# Mutational analysis of a nanobody designed against a RelE/StbE toxin

The target was a type II toxin-antitoxin system mRNA interferase toxin of the RelE/StbE family, from the DPANN group.

Target sequence: MHGLIVEDAAERFLKKLDRHEQERVVAKLEDLQKNPRLGKPLVGNLAGLWELRVGSLRAIYKVVEQELVILVLDLDYRKRVFGRKWKKRKR

Starting nanobody, numbered sequentially rather than by an antibody scheme: EVQLVESGGGLVQPGRSLTLSCAASGSFFQFQLFGWYRQAPGKQRELVAAIKNAGAKYADSVKGRFTISRDNAKNSIYLQMNSLRPEDTALYYCARDSEAPDGRNYWGQGTQVTVSS

The predicted pose of the binder on its target:
């Protein structure tokens, strides 16, 4: 089982959700720890990152295989996560 | 906002034990990476022990003597220090570490451990 780290941006969004939504996200993250490939690999300028769907939400994560760690880098509604920060990411 | 407050430092004789505590504020403590670091006068800060959701890593100089642990219900991290030596004298810091490229480490103020006769 991989360790899982929720980084600052994802933590900030998670804190804003109501309790039921938070519990749903936490449960999905626990599933991700059992199977790091649960999500969908991203392509193009986001290659090396993964997308996990939790209802209407999307989490952007990275698997650091050498450390057996999953880094959850962002969490937001689909349009917001892909429409601002990650859309403007450049290599 | 992340705040880390260390406690439990003090002056102890060689061979004795001491337990450091770190209270972490914030949400989702179970998904955070924490470590204990130390800095002796004139030396660089060094990792002592790190703990993830599971598993721990230790500096070679403390293996078998120190144990890091966490209590997710209390949002706390502990460092049990046994068989203390004068070389363990340092300012000990609790930290929340980040492995993200843009991530920030968060540090406590430190607690002094002095091992001396």

All structures and binding effects described here were predicted by computation, and none was measured in a laboratory.

## 1. Asp97Ile

The Asp97Ile mutation in CDR3 made predicted binding much stronger, and the variant replaced the starting design as the incumbent, the best design so far. Neither side chain made steady contact with the target, so the contacts did not explain the gain. Exchanging a charge for a branched hydrophobic group may have favored a suitable loop conformation.

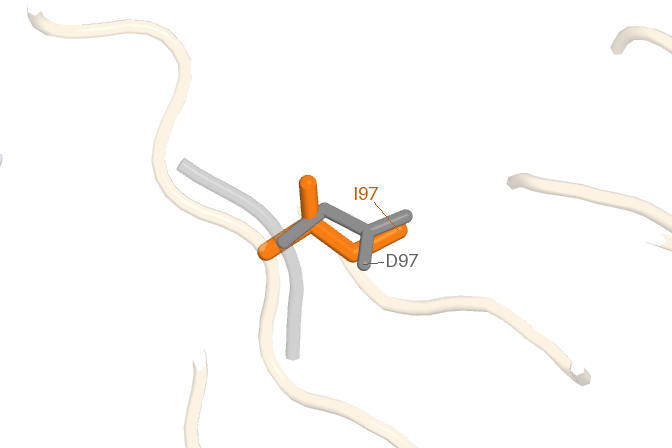
Asp97Ile, with the old side chain gray and the new one orange; target residues, blue in the close-ups, are too distant to appear here. Throughout, dashed lines are the polar contacts of just the one model drawn; only those that persist from model to model count as bonds in the text.

## 2. Ser98Tyr

Ser98Tyr, also in CDR3, ranked higher and became the incumbent. Serine had hydrogen-bonded to target Glu7, whereas tyrosine lay against Glu7, Asp8 and Glu11 and hydrogen-bonded to Glu11. Its ring probably helped by covering more of this acidic patch while still offering a hydroxyl.

The binder also shifted. Its Val2 met target Lys15, its Ser27 hydrogen-bonded to target Gln22, and its Asn53 replaced its Lys52 against target Val69. Binder Phe28 drew away from target Lys15 and Val26.

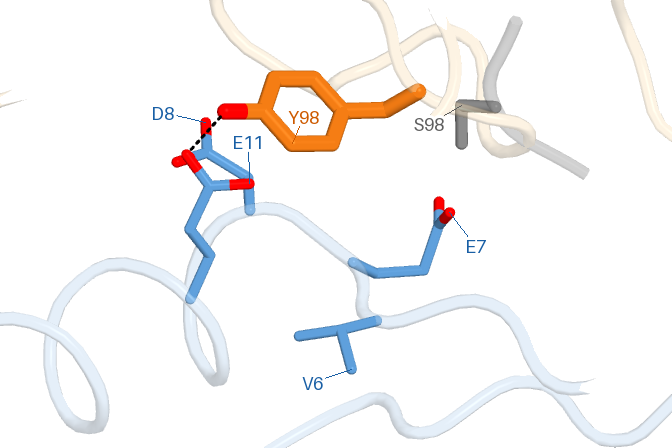
Ser98Tyr with target Val6, Glu7, Asp8 and Glu11.

## 3. Glu99Arg

With Glu99Arg in CDR3, the nanobody was predicted to bind far more weakly than the incumbent. Arginine preserved the backbone hydrogen bond to target Glu7 and the packing against Leu71, and added a salt bridge to target Glu67.

That attractive pairing did not account for the result, so the cost may have lain elsewhere. Binder Arg104 lost its backbone hydrogen bond to target Asp8, and binder Val2 left target Lys15, although binder Phe28 and Ala100 gained contact with target Lys15 and Glu7, respectively.

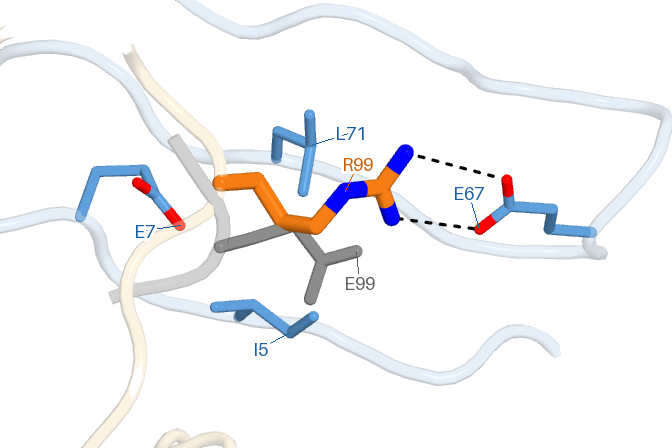
Glu99Arg with target Ile5, Glu7, Glu67 and Leu71.

## 4. Glu99Asn

Glu99Asn ranked far below the incumbent. The variant could not be placed reliably on the target, leaving its contacts unknown. The shorter, polar asparagine may have been less able than glutamate to rest against target Leu71.

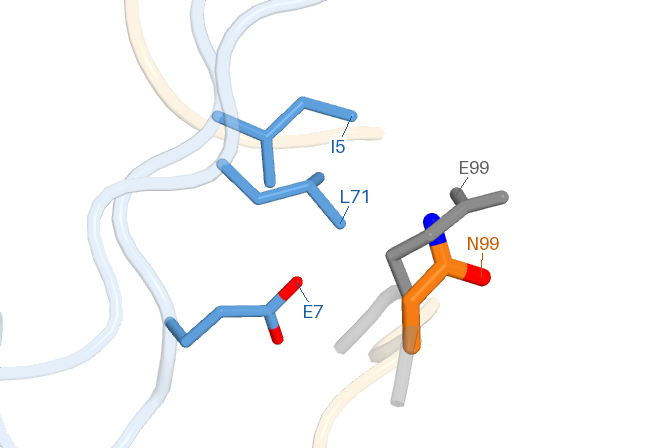
Glu99Asn with target Ile5, Glu7 and Leu71.

## 5. Arg104Lys

The CDR3 mutation Arg104Lys underperformed the incumbent in silico by a wide margin. Arginine had made a backbone hydrogen bond to target Asp8, despite lying near the like charge of target Arg12. Lysine only grazed Asp8. Because the charge was conserved, a change in side-chain shape or loop position seemed the likelier cause.

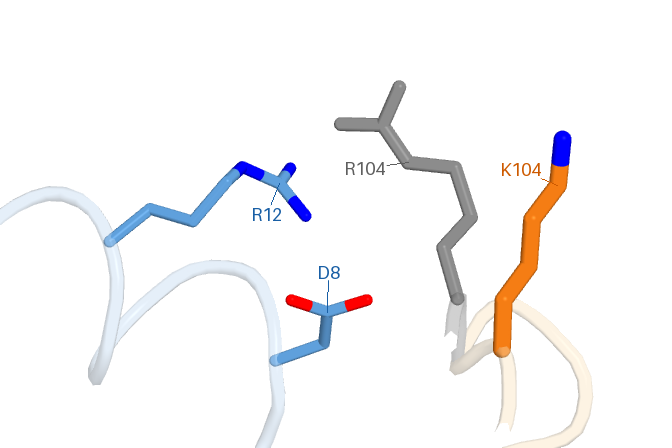
Arg104Lys with target Asp8 and Arg12.

## 6. Phe28Met

Phe28Met, in CDR1, gave much weaker predicted binding. Phenylalanine had rested on the target's helical residues Glu11 and Leu14. Methionine reached only Leu14, and binder Val2 lost contact with target Lys15. A flexible chain apparently covered this surface less well than a broad, rigid ring.

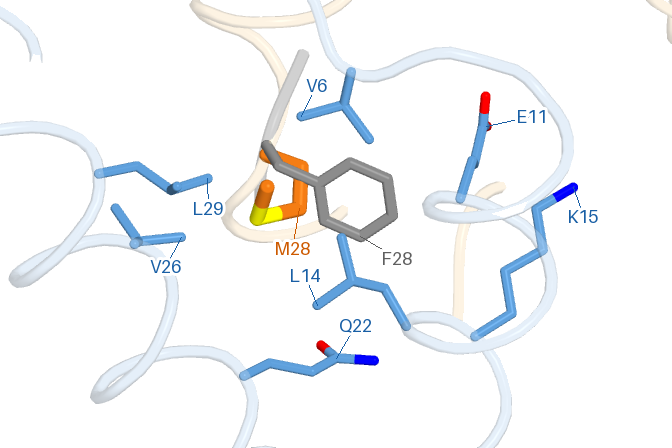
Phe28Met with target residues including Glu11, Leu14, Lys15, Gln22 and Val26.

## 7. Phe28Ile

The Phe28Ile variant ranked far lower than the incumbent. No dependable model of the complex emerged. Isoleucine is hydrophobic but short and branched near the backbone, and it probably could not replace the ring against target Glu11 and Leu14.

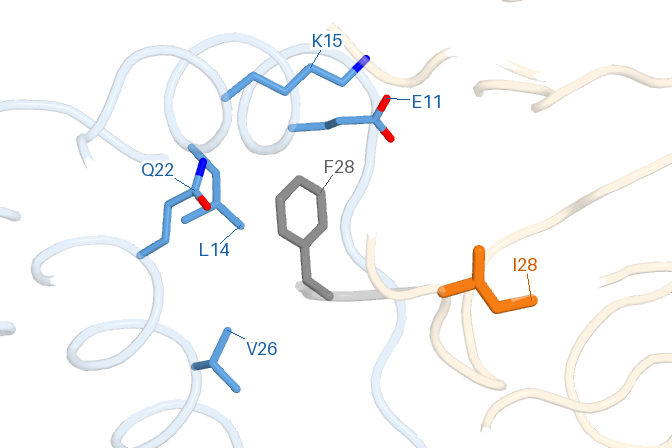
Phe28Ile laid onto the incumbent's pose, with target Glu11, Leu14, Lys15, Gln22 and Val26.

## 8. Leu33Phe

Leu33Phe, in CDR1, was predicted to bind much more weakly. Leucine had packed against Ile5 on a target strand, whereas the variant's binding orientation was uncertain. The bulkier ring may have crowded a site that suited an aliphatic side chain.

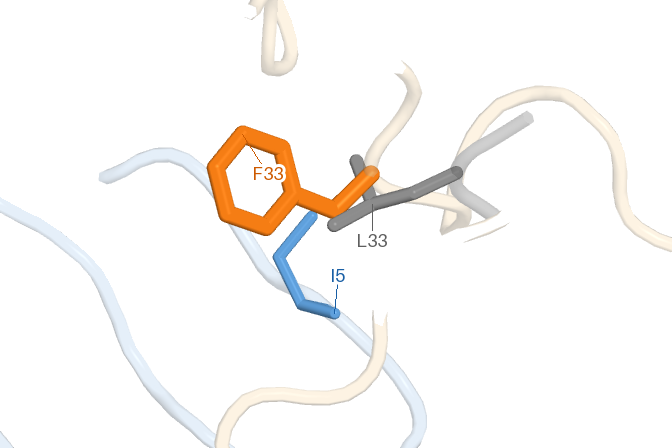
Leu33Phe with target Ile5.

## 9. Tyr98Trp

Tyr98Trp greatly underperformed the incumbent in silico. Tyrosine had spanned target Glu7, Asp8 and Glu11, but tryptophan yielded no trustworthy arrangement to compare. Its greater bulk, or the loss of tyrosine's hydrogen bond to Glu11, could have been responsible.

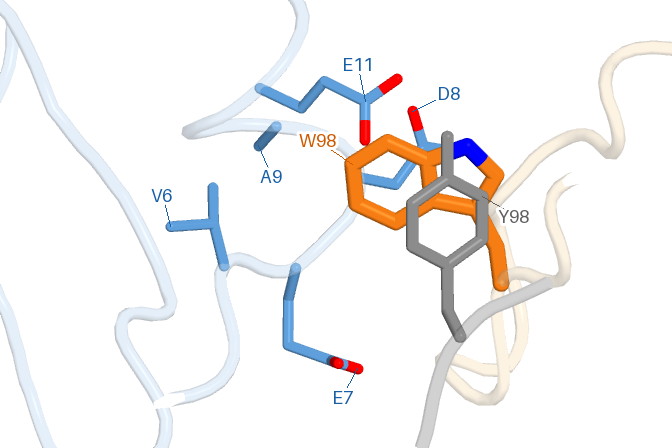
Tyr98Trp laid onto the incumbent's pose, with target Val6, Glu7, Asp8, Ala9 and Glu11.

## 10. Phe28Leu + Leu33Gln + Arg104Gly

The combination Phe28Leu + Leu33Gln + Arg104Gly ranked far lower than the incumbent. In CDR1, Leu28 kept contact with target Leu14 but not Glu11, and Gln33 still touched target Ile5, now setting a polar side chain against a hydrophobic one. In CDR3, Gly104 retained the backbone hydrogen bond to target Asp8, though glycine may have loosened the loop. Binder Val2 also left target Lys15. This variant alone could not divide the penalty among its mutations.

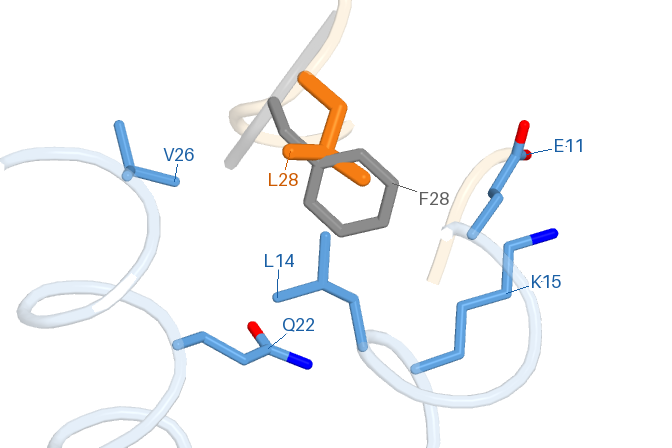
Phe28Leu in the combined variant, with target Glu11, Leu14, Lys15, Gln22 and Val26.

## 11. Phe28Ser

For Phe28Ser, predicted binding was far weaker. The complex was too uncertain for contacts to be assigned. A small polar serine presumably offered little to target Leu14, on which the ring had lain.

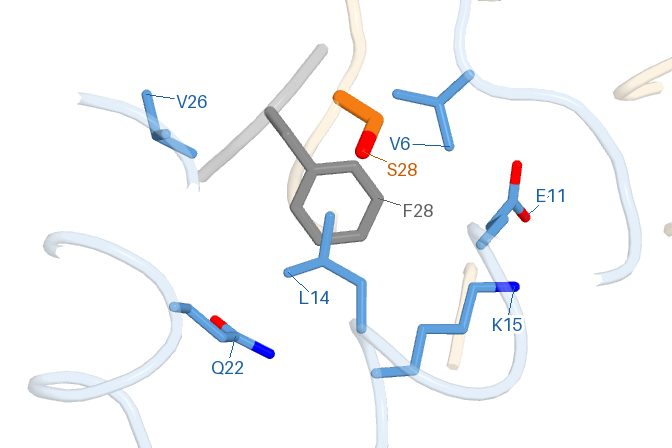
Phe28Ser laid onto the incumbent's pose, with target residues including Glu11, Leu14 and Val26.

## 12. Phe28Leu

On its own, Phe28Leu ranked far below the incumbent. Leucine touched target Leu14 but missed Glu11. Binder Val2 lost target Lys15 and binder Ser27 lost its hydrogen bond to target Gln22, while binder Ala100 gained packing against target Glu7.

This mutation thus imposed a large penalty without its partners from variant 10. Together with the methionine, isoleucine and serine results, it suggested that the site needed the ring's shape as well as its hydrophobicity.

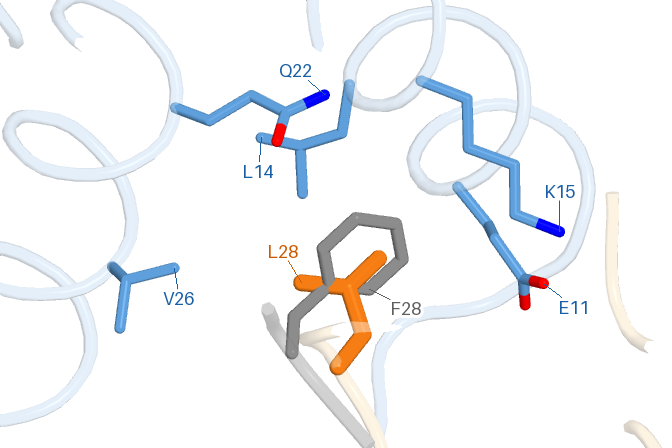
Phe28Leu with target Glu11, Leu14, Lys15, Gln22 and Val26.

## 13. Lys52Thr + Tyr98Ser + Glu99Lys

The combination Lys52Thr + Tyr98Ser + Glu99Lys was predicted to bind more tightly and became the incumbent. In CDR2, Thr52 settled against target Gly3, whereas lysine had made no lasting contact. The restored Ser98 exchanged tyrosine's contacts for a hydrogen bond to target Glu7. Binder Lys99 kept the backbone hydrogen bond to target Glu7 and the packing against Leu71, and formed a salt bridge with Glu67.

The binder shifted again. Its Phe28 regained target Lys15 and Val26, and its Ser27 moved from target Gln22 to Lys15. Binder Val2 and Asn53 left target Lys15 and Val69, respectively.

No single mutation could be credited. Arginine at position 99 had also paired with target Glu67 yet ranked far lower, so the salt bridge alone was not a sufficient explanation. Lysine's shape or the accompanying mutations may have made the difference.

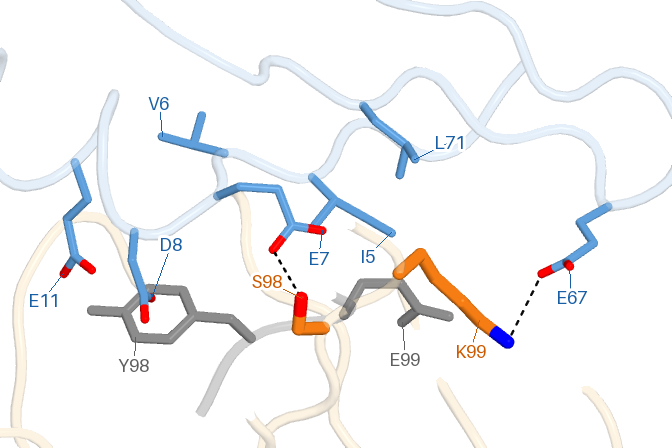
Glu99Lys and Tyr98Ser with target residues including Glu7, Asp8, Glu11, Glu67 and Leu71.

## 14. Arg96Lys

Arg96Lys, in CDR3, left predicted binding about the same, and the incumbent was retained. Lysine reproduced arginine's salt bridges to target Asp8 and Glu11, suggesting that either long, positively charged side chain could serve.

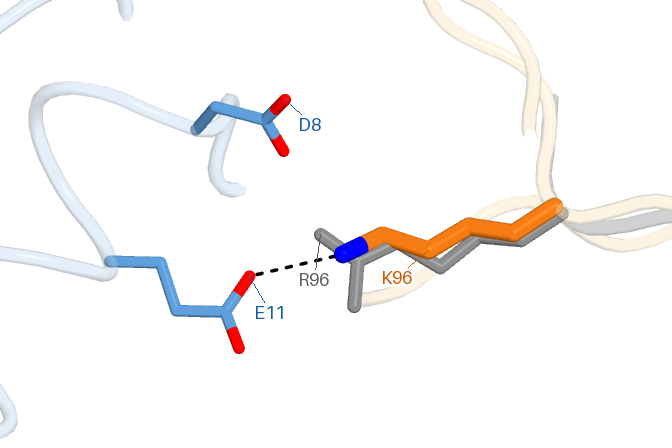
Arg96Lys with target Asp8 and Glu11.

## 15. Arg96Asn

Arg96Asn was predicted to bind far more weakly. No reliable bound structure was obtained, but a short, neutral asparagine cannot form salt bridges with target Asp8 and Glu11. Since lysine had been tolerated, the lost charge and reach were the probable causes.

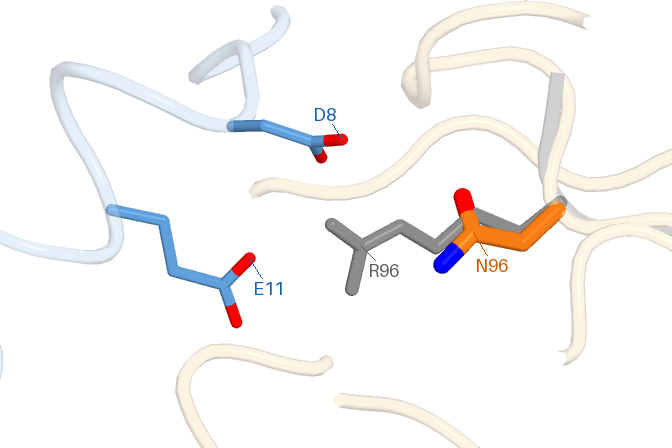
Arg96Asn laid onto the incumbent's pose, with target Asp8 and Glu11.

## 16. Leu33Ile + Asp102Pro + Tyr106Leu

Leu33Ile + Asp102Pro + Tyr106Leu substantially underperformed the incumbent in silico. Binder Ile33 still met target Ile5, but CDR3 lost several interactions. Its Pro102 lacked aspartate's salt bridge to target Lys85, and its Leu106 kept neither tyrosine's hydrogen bond nor its packing with target Asp8. Binder Ser98 also lost its hydrogen bond to target Glu7. The depleted polar network was a plausible cause, although none of these mutations was tested alone.

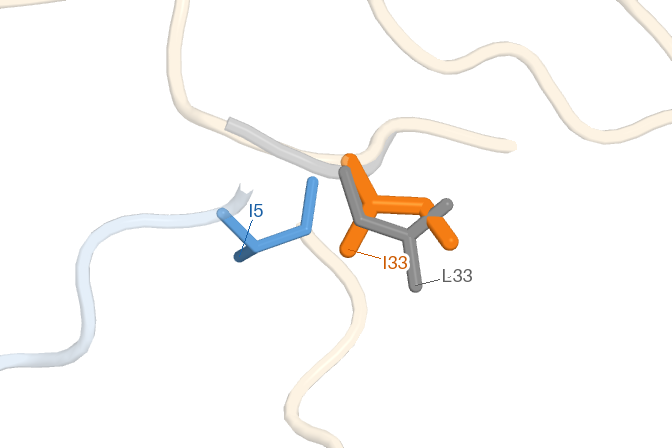
Leu33Ile with target Ile5.

## The best design and what the target favors

Variant 13 was the best overall and ranked far higher than the start, with a confidently predicted interface. It carried Lys52Thr + Asp97Ile + Glu99Lys, position 98 having returned to serine.

Final sequence: EVQLVESGGGLVQPGRSLTLSCAASGSFFQFQLFGWYRQAPGKQRELVAAITNAGAKYADSVKGRFTISRDNAKNSIYLQMNSLRPEDTALYYCARISKAPDGRNYWGQGTQVTVSS

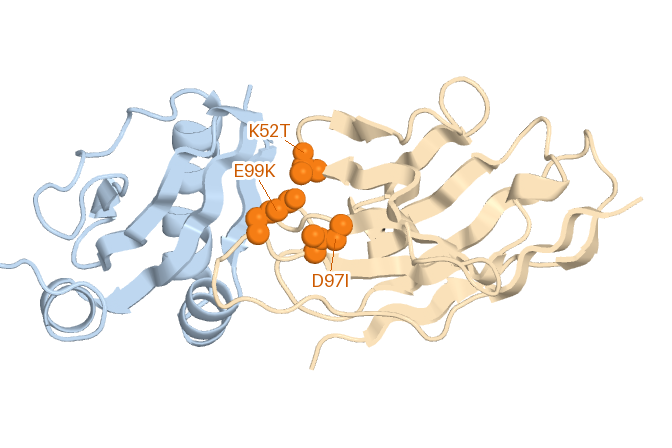
The final complex, with the target pale blue, the binder pale orange and the side chains that differ from the start as orange spheres.

The predictions favored a hydrophobic CDR1. Its Phe28 covered target Leu14, Lys15, Gln22 and Val26, and its Leu33 met target Ile5. Binder Phe31, never varied, lay against target Leu4, Val6, Val26 and Leu29 and made a backbone hydrogen bond with Val6. In CDR2, Thr52, Asn53 and Ala54 engaged the target's N-terminal residues.

In CDR3, the predictions favored arginine or lysine at 96, facing target Asp8 and Glu11, and isoleucine over aspartate at 97, despite its lack of steady contact. The best design also held target Glu7 through binder Ser98 and backbone hydrogen bonds from positions 99 and 100, target Asp8 through binder Tyr106, and target Lys85 through binder Asp102. Binder Lys99 was supported only in company with Thr52 and Ser98.

As single mutations, the predictions disfavored nonaromatic residues at 28, phenylalanine at 33, asparagine at 96, tryptophan at 98, arginine or asparagine at 99, and lysine at 104.